# Designing a minibinder against a Peptidase M15C domain-containing protein

How can one small protein suit a surface that is oily in one place and charged in the next? That is the problem at this helical site on a Peptidase M15C domain-containing protein. Nonpolar side chains favor burial, while the neighboring glutamates need water or polar partners.

Target sequence: MKLSEKQIIFSKNIASLIVYADMIGIDLTFGDAFRSESQILLNFFGYKVVKGGLFGVKLVKHRKLSKTLKSLHAKRLAVDFNFFVNGELTYDKEKLLELGEFWEGLHPDNKWGGFWKFLDTPHFQMNN

Starting binder, 82 residues in three helices: QLSKKEKAALIAKKYYEYYKKLKAYIKRSKKKGTLSPAALKAFEKAMKKALRIYKLYKQYEKTGIIDDALEAEAERVFRRNQ

In silico complex, binder last:
């Protein structure tokens, strides 16, 4: 299956997820969808870019945000969300469990980060 | 603090509302042909689950009898919707 064909399926599955979330009282906002190679490197090595320095930007130490240099965000096969239940921001796995189960039911390659050993409840992906 | 029967009634009410929304969406989507077969199957599965949970918690509300697995799920669902 071509990458673009997977991306089309992923996009349609995200639309279904958003509709389902609304039905069960979970409001969504987007976090990261596409993530550039530069951002992947920054997240892995524990740095961020800020304004300043001789050239208007500088690299400063930051906590590591990723344990991998390979990201489905770079292939547009992953998206992060923020979640609001009764107007309150939450990343609690138990509050989001039905959403994650629905996501994994849409396609055999769909994975929700809430089922991972290293918990990542914002993260919804389609394995490549 | 809510009793087990009061929690069951709230869960039943919530899952009946989910069932109604899912049923209406599935009906409309079938008429318009707007969902892939896989997406339709996922929505139908979610709808059937919502109805099953509603019926089980209505029975619990009436009789006080529910299996241990569903009681555990009830507590998670109740906490989740607080």
């Amino acid at each position: 299956m071509k990458l673009s064909e997977k991306q089309i399926i992923f996009s349609k599955n995200i639309a279904s997820l958003i509709v389902y979330a609304d039905m069960i009282g979970i409001d969504l906002t987007f976090g990261d969808a596409f993530r550039s190679e530069s951002q992947i490197l920054l997240n892995f090595f524990g740095y961020k870019v800020v304004k300043g320095g001789l050239f208007g930007v500088k690299l400063v130490k930051h906590r590591k945000l990723s344990k991998t240099l390979k990201s489905l965000h770079a292939k547009r096969l992953a998206v992060d969300f923020n979640f609001f239940v009764n107007g309150e921001l939450t990343y609690d796995k138990e509050k989001l469990l039905e959403l994650g189960e629905f996501w994994e039911g849409l396609h055999p390659d769909n994975k929700w980060g809430g089922f991972w050993k290293f918990l990542d409840t914002p993260h919804f992906q389609m394995n490549n | 603090q809510l009793s087990k029967k009061e929690k069951a009634a709230l869960i039943a009410k919530k899952y009946y509302e989910y069932y109604k929304k899912l049923k209406a969406y599935i009906k409309r989507s079938k008429k318009k042909g707007t969902l892939s077969p896989a997406a339709l199957k996922a929505f139908e599965k979610a709808m059937k689950k919502a109805l099953r949970i509603y019926k089980l918690y209505k029975q619990y509300e009436k009789t006080g009898i529910i299996d241990d697995a569903l009681e555990a799920e009830a507590e998670r669902v109740f906490r989740r919707n607080q």

At the outset, binder helices 1 and 2 cover the target's V19, Y20, M23, I24, F102 and L106. Binder Y15, K49 and R80 meet the target's acidic E98 and E101.

Every structure and outcome here is computed, and none is measured. Each round starts from the best design so far, and residues belong to the binder unless called the target's.

## Round 1: M47V

What happens when methionine 47 in helix 2 becomes valine?

Prediction: M47V is inferior by the score and is dropped. Neither residue keeps contact with the target, so the interface offers no explanation. Valine's branching near the backbone may suit the helix less well.

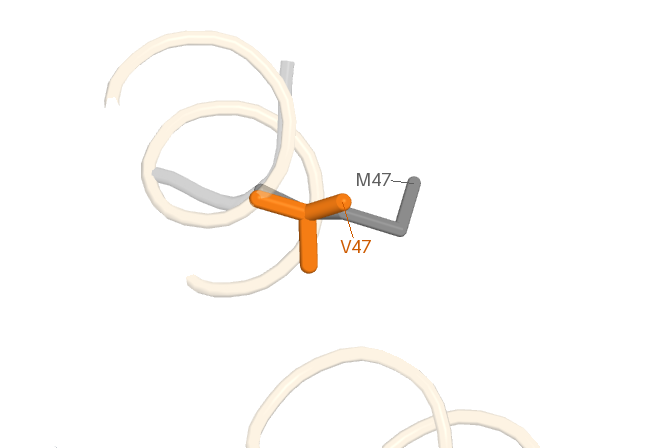
M47V with no target residue in range; close-ups show old side chains gray, new ones orange and target residues blue. Throughout, dashed lines are the polar contacts of just the one model drawn; the discussion ignores those that don't recur across predictions.

## Round 2: A50K

How does lysine fare in place of alanine 50 in helix 2?

Prediction: By the score, A50K is superior and becomes the best design so far. Alanine makes no lasting contact, whereas lysine forms a salt bridge with the target's E98 and a hydrogen bond to its Y20. A long, positive side chain probably helps by reaching an acid that alanine cannot.

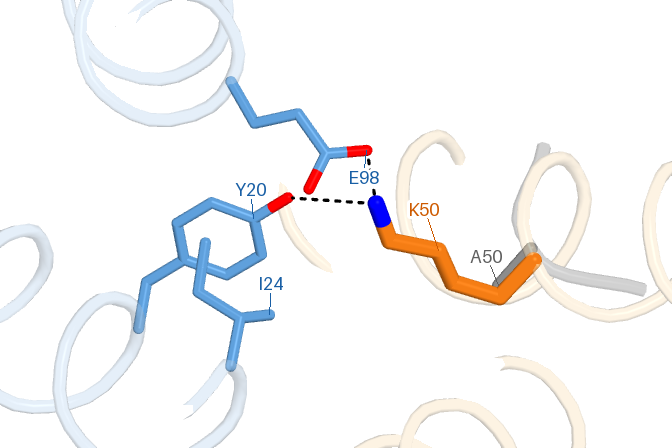
A50K with the target's Y20, I24 and E98.

## Round 3: Y18L/K21Y/N81Q

What comes of Y18L and K21Y in helix 1, with N81Q in helix 3?

Prediction: The trio is inferior by the score and is discarded. Leucine still rests on the target's I24, but Y21 only grazes the target's M23, which lysine lay against. Q81 loses a backbone hydrogen bond to the target's N86, while R80 gains one. Poorer coverage of M23 could matter, though no swap is isolated.

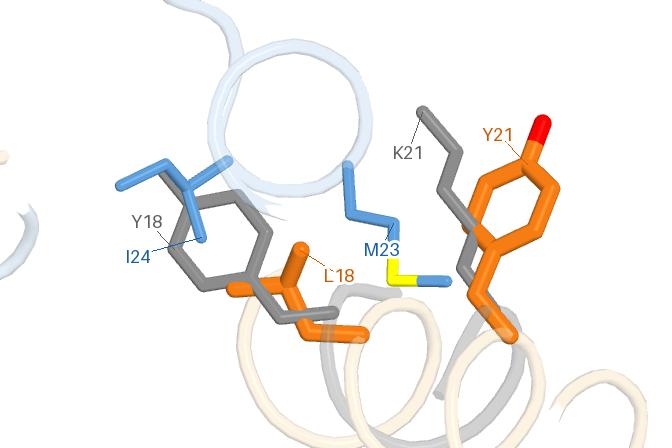
Y18L and K21Y with the target's M23 and I24.

## Round 4: Y18H

How does histidine compare with tyrosine at position 18?

Prediction: Y18H proves superior by the score and is carried forward. Both rings lie against the target's I24. Elsewhere, A46 gains contact with the target's F102, and R80 loses its salt bridge to the target's E98. The smaller ring may let the helices settle differently, but the contacts leave the cause uncertain.

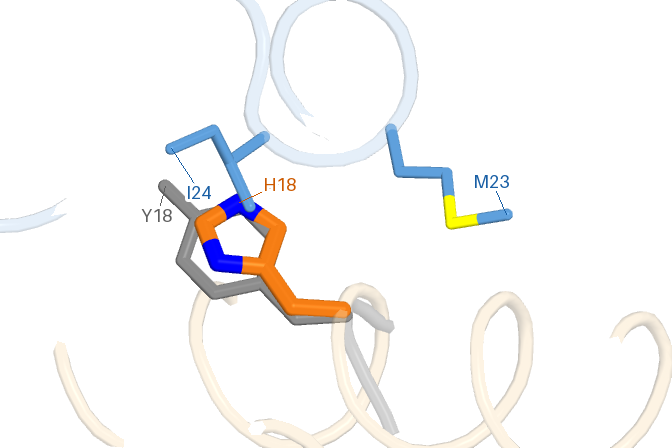
Y18H with the target's M23 and I24.

## Round 5: K48R

Does it matter whether position 48 in helix 2 holds lysine or arginine?

Prediction: K48R is about level by the score, so lysine stays. The charge is preserved, and neither side chain engages the target.

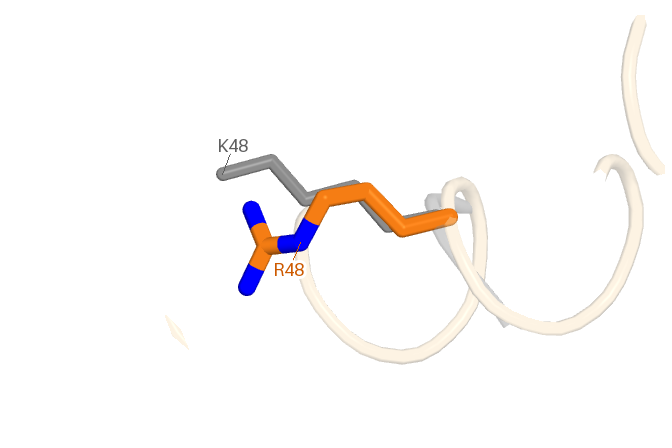
K48R, with no target residue close enough to draw.

## Round 6: Y25M/A39K/K50P

What follows from Y25M in helix 1, together with A39K and K50P in helix 2?

Prediction: This variant is far inferior by the score and is set aside. It cannot be placed on the target with confidence, so its contacts are unknown. Beforehand, Y25 covers the target's V19 and M23, A39 brushes its S16 and L106, and K50 pairs with its E98. Proline removes that charge and tends to break helices, though any of the swaps could be responsible.

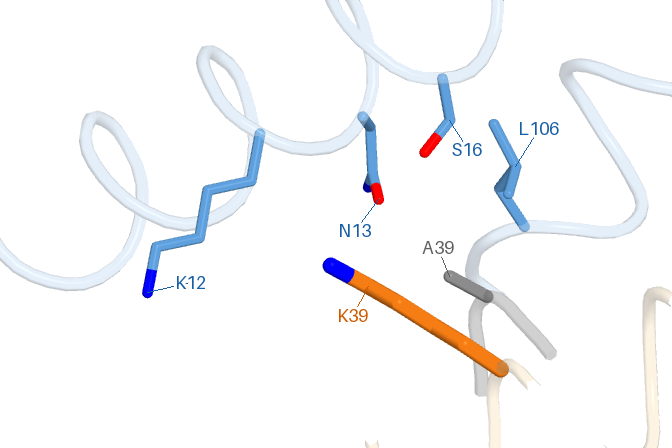
A39K, with the variant laid onto the earlier design's pose, beside the target's K12, N13, S16 and L106.

## Round 7: K31R

What does arginine do in place of lysine 31 in helix 1?

Prediction: The score is essentially unchanged, and K31R is not adopted. Both residues are positive, and neither has a steady partner on the target.

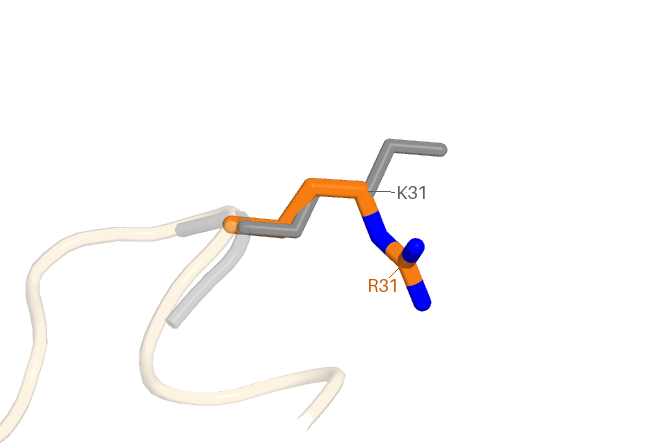
K31R, with no target residue in range.

## Round 8: K21F/L22K/R79Q

How does the binder respond to K21F and L22K in helix 1, plus R79Q in helix 3?

Prediction: The combination is far inferior by the score and is abandoned. No reliable binding arrangement emerges. Before the swaps, K21 lies against the target's M23, L22 against its Y20 and M23, and R79 has no lasting contact. Burying a charge at position 22 is a plausible cost, but it is not tested alone.

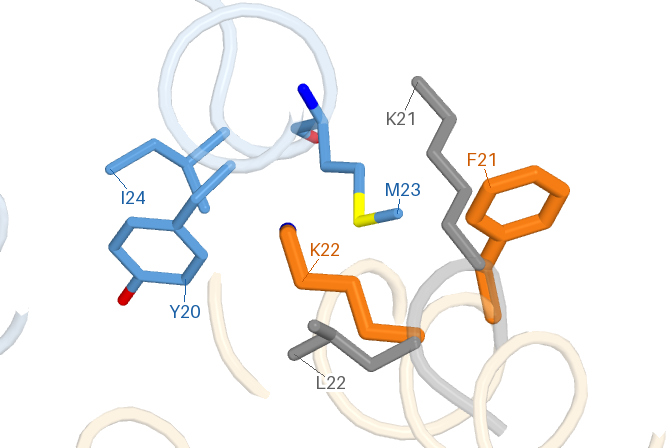
L22K and K21F, with the variant laid onto the earlier design's pose, beside the target's Y20, M23 and I24.

## Round 9: Y57M/I65P/F78W

What is the effect of Y57M in helix 2, I65P in a loop and F78W in helix 3?

Prediction: Together they are superior by the score, and all three join the best design so far. None of these positions holds a target contact before or after, so contacts do not explain the gain. Better internal packing or a stiffer loop is possible, and no single swap can take the credit.

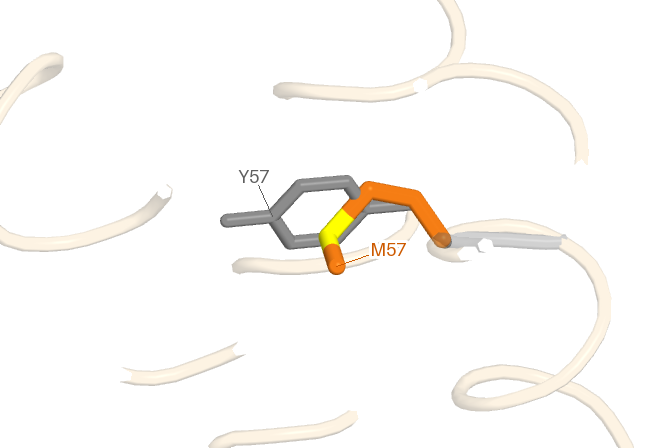
Y57M, with no target residue near enough to show.

## Round 10: N81F

What if asparagine 81, at the end of helix 3, becomes phenylalanine?

Prediction: N81F roughly ties by the score and is left out. In this design, neither residue stays in touch with the target. Neighboring Q82 gains a backbone hydrogen bond to the target's K95, without evident benefit.

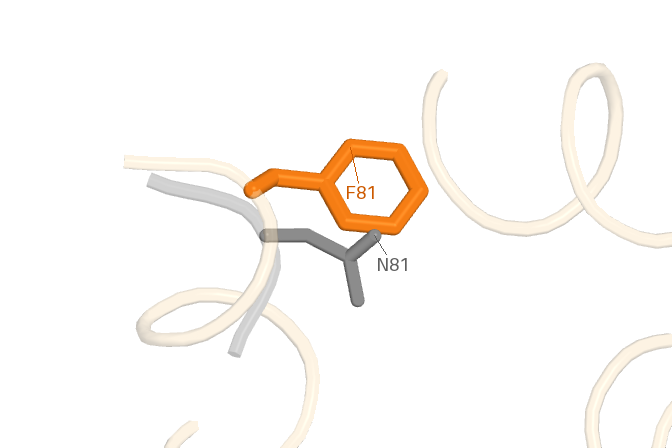
N81F, with no target residue in range.

## Round 11: Q1S

How does serine compare with glutamine at the binder's N-terminus?

Prediction: The score hardly moves, so Q1 remains. Both polar residues sit in a loop with no steady hold on the target.

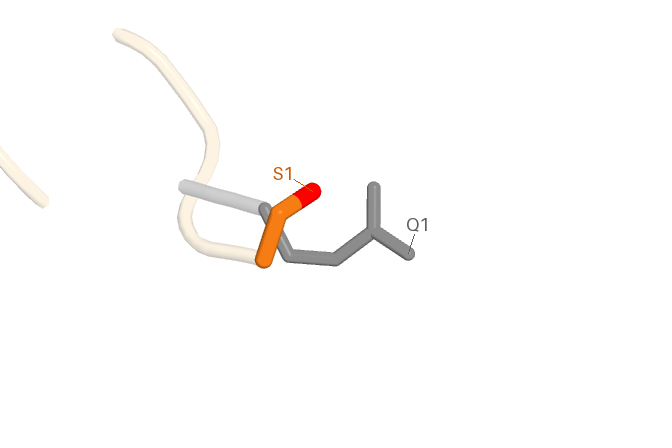
Q1S, with no target residue close enough to draw.

## Round 12: L22I

What happens when leucine 22 in helix 1 becomes its isomer, isoleucine?

Prediction: L22I is comparable by the score, and leucine is retained. Isoleucine keeps contact with the target's M23 but loses its Y20, while F43 gains contact with that same M23. The patch seems to tolerate either nonpolar shape.

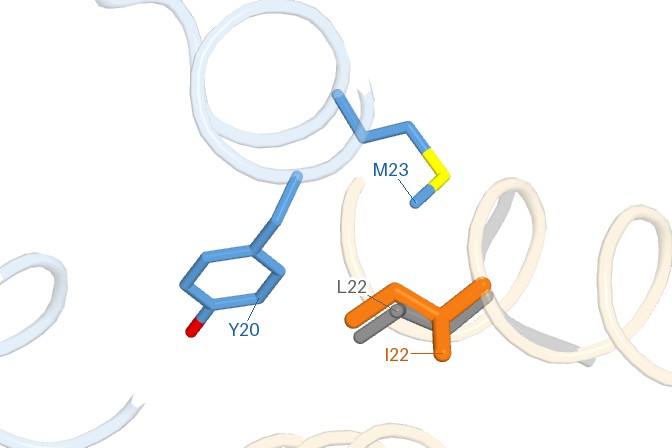
L22I with the target's Y20 and M23.

## Round 13: K31R

How does K31R fare now that the design carries Y57M/I65P/F78W?

Prediction: It is again about even by the score, and K31 stays. Position 31 still makes no sustained target contact with either side chain.

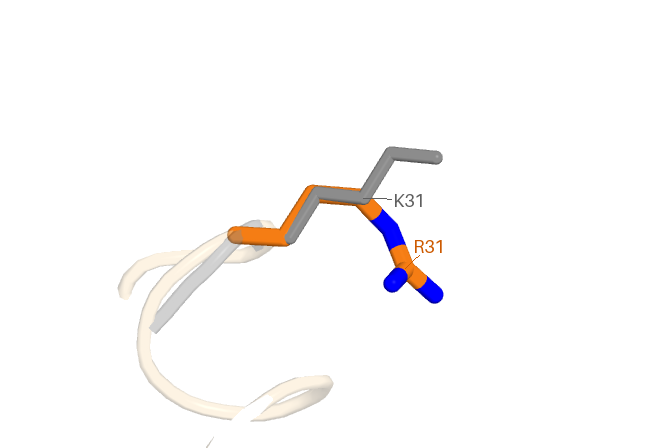
K31R, with no target residue near enough to show.

## Round 14: L22N

What does polar asparagine do at position 22?

Prediction: L22N is inferior by the score and is not kept. As with isoleucine, contact with the target's Y20 goes, contact with its M23 remains, and F43 also reaches that methionine. Since the pattern is the same, the likely difference is chemistry: an amide pays a price for leaving water to sit on a nonpolar surface.

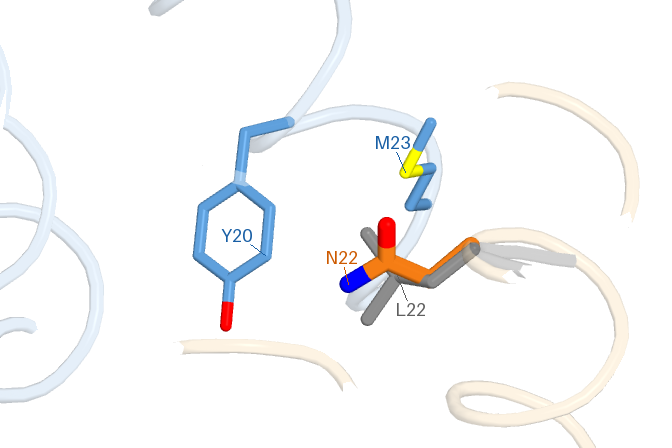
L22N with the target's Y20 and M23.

## Round 15: A39L

How does leucine fare in place of alanine 39 in helix 2?

Prediction: By the score A39L is inferior, so alanine stays. Alanine skims the target's S16 and L106, and leucine adds only a faint touch on its N13. A42 loses the target's F102, although R80 gains a salt bridge to the target's E101. The added bulk may nudge helix 2 out of position.

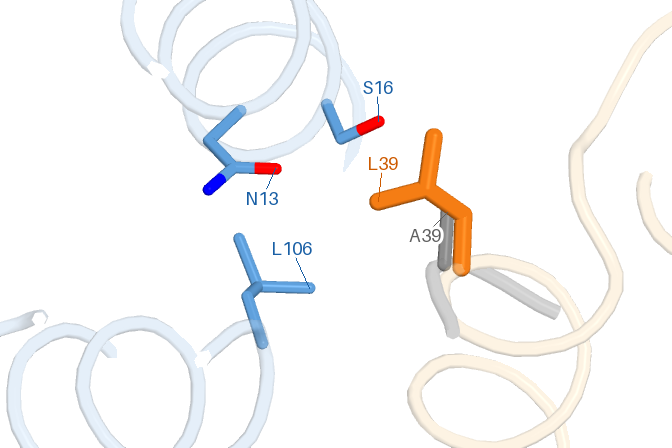
A39L with the target's N13, S16 and L106.

## Round 16: K4L/L22I/K31R

What comes of combining K4L, L22I and K31R, all in helix 1?

Prediction: The set is about equal by the score and is not carried forward. Positions 4 and 31 have no steady target contact either way. I22 again keeps the target's M23 and gives up its Y20, with F43 extending to that methionine.

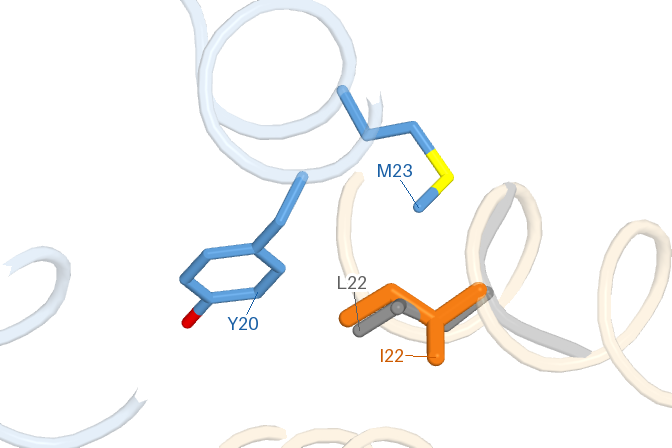
L22I with the target's Y20 and M23.

## Round 17: H18Y/L70E/V77I

What follows from H18Y in helix 1, alongside L70E and V77I in helix 3?

Prediction: This design is inferior by the score and is dropped. Tyrosine keeps the contact with the target's I24 and adds a hydrogen bond to its backbone. K50 bonds to the target's Y20 and R80 pairs with the target's E98, so extra polar contacts do not guarantee a gain. The result agrees with round 4, but positions 70 and 77, which have no steady target contact, could affect the fold.

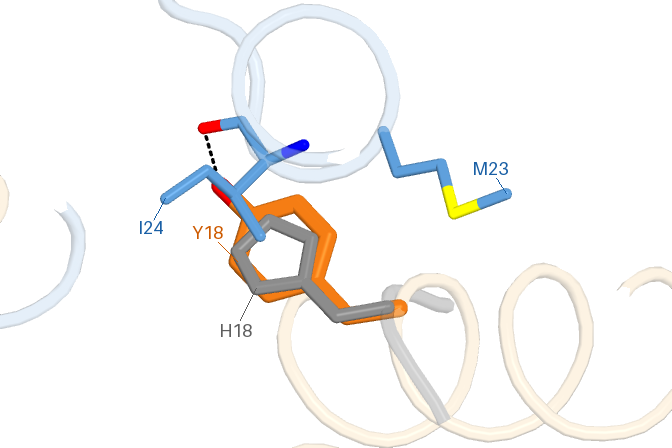
H18Y with the target's M23 and I24.

## Round 18: F43E

What happens when phenylalanine 43 in helix 2 becomes glutamate?

Prediction: F43E is far inferior by the score and is discarded. Phenylalanine nestles among the target's S16, V19, Y20 and F102, whereas the glutamate variant has no dependable placement. Losing the ring and putting a charge in this largely nonpolar pocket probably removes a central anchor.

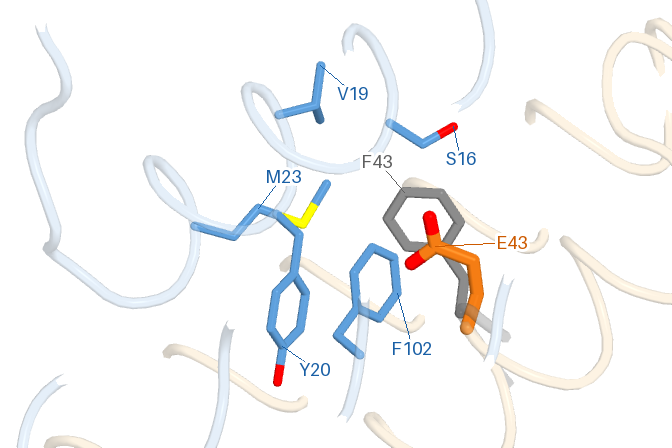
F43E with the target's S16, V19, Y20, M23 and F102.

## The resulting design

The best design overall comes from round 9 and carries Y18H/A50K/Y57M/I65P/F78W. It is far superior to the start by the score, and its interface is predicted with confidence.

Final sequence: QLSKKEKAALIAKKYYEHYKKLKAYIKRSKKKGTLSPAALKAFEKAMKKKLRIYKLMKQYEKTGPIDDALEAEAERVWRRNQ

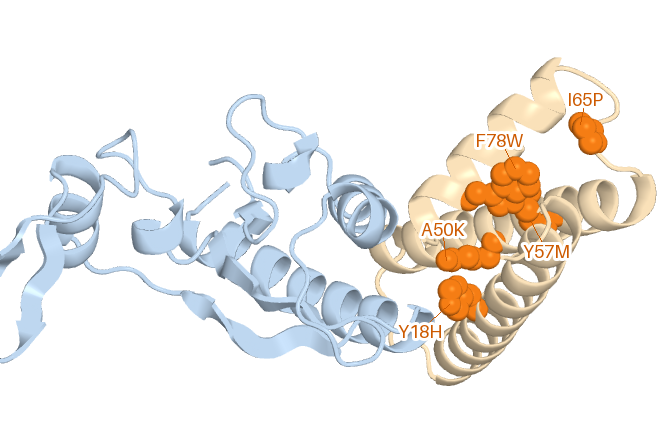
The whole final complex, with the target pale blue, the binder pale orange and side chains that differ from the start as orange spheres.

## What does this target want from a binder?

The predictions favor a nonpolar center. Binder F43 supplies an aromatic ring among the target's S16, V19, Y20 and F102, flanked by small A42 and A46. Position 22 suits leucine or isoleucine against the target's M23, which K21 and Y25 also cover. Over the target's I24, histidine at position 18 is preferred to tyrosine.

Along the acidic edge, they favor a long, positive side chain at position 50, pairing with the target's E98. The modelled interface also has Y15 hydrogen bonded to that glutamate, K49 paired with the target's E101 and R80 against its L97, though none of these three is varied.

The predictions argue against glutamate at 43, asparagine at 22, leucine's bulk at 39 and valine at 47. Proline at 50 and lysine at 22 are also suspect, although each appears only alongside other swaps.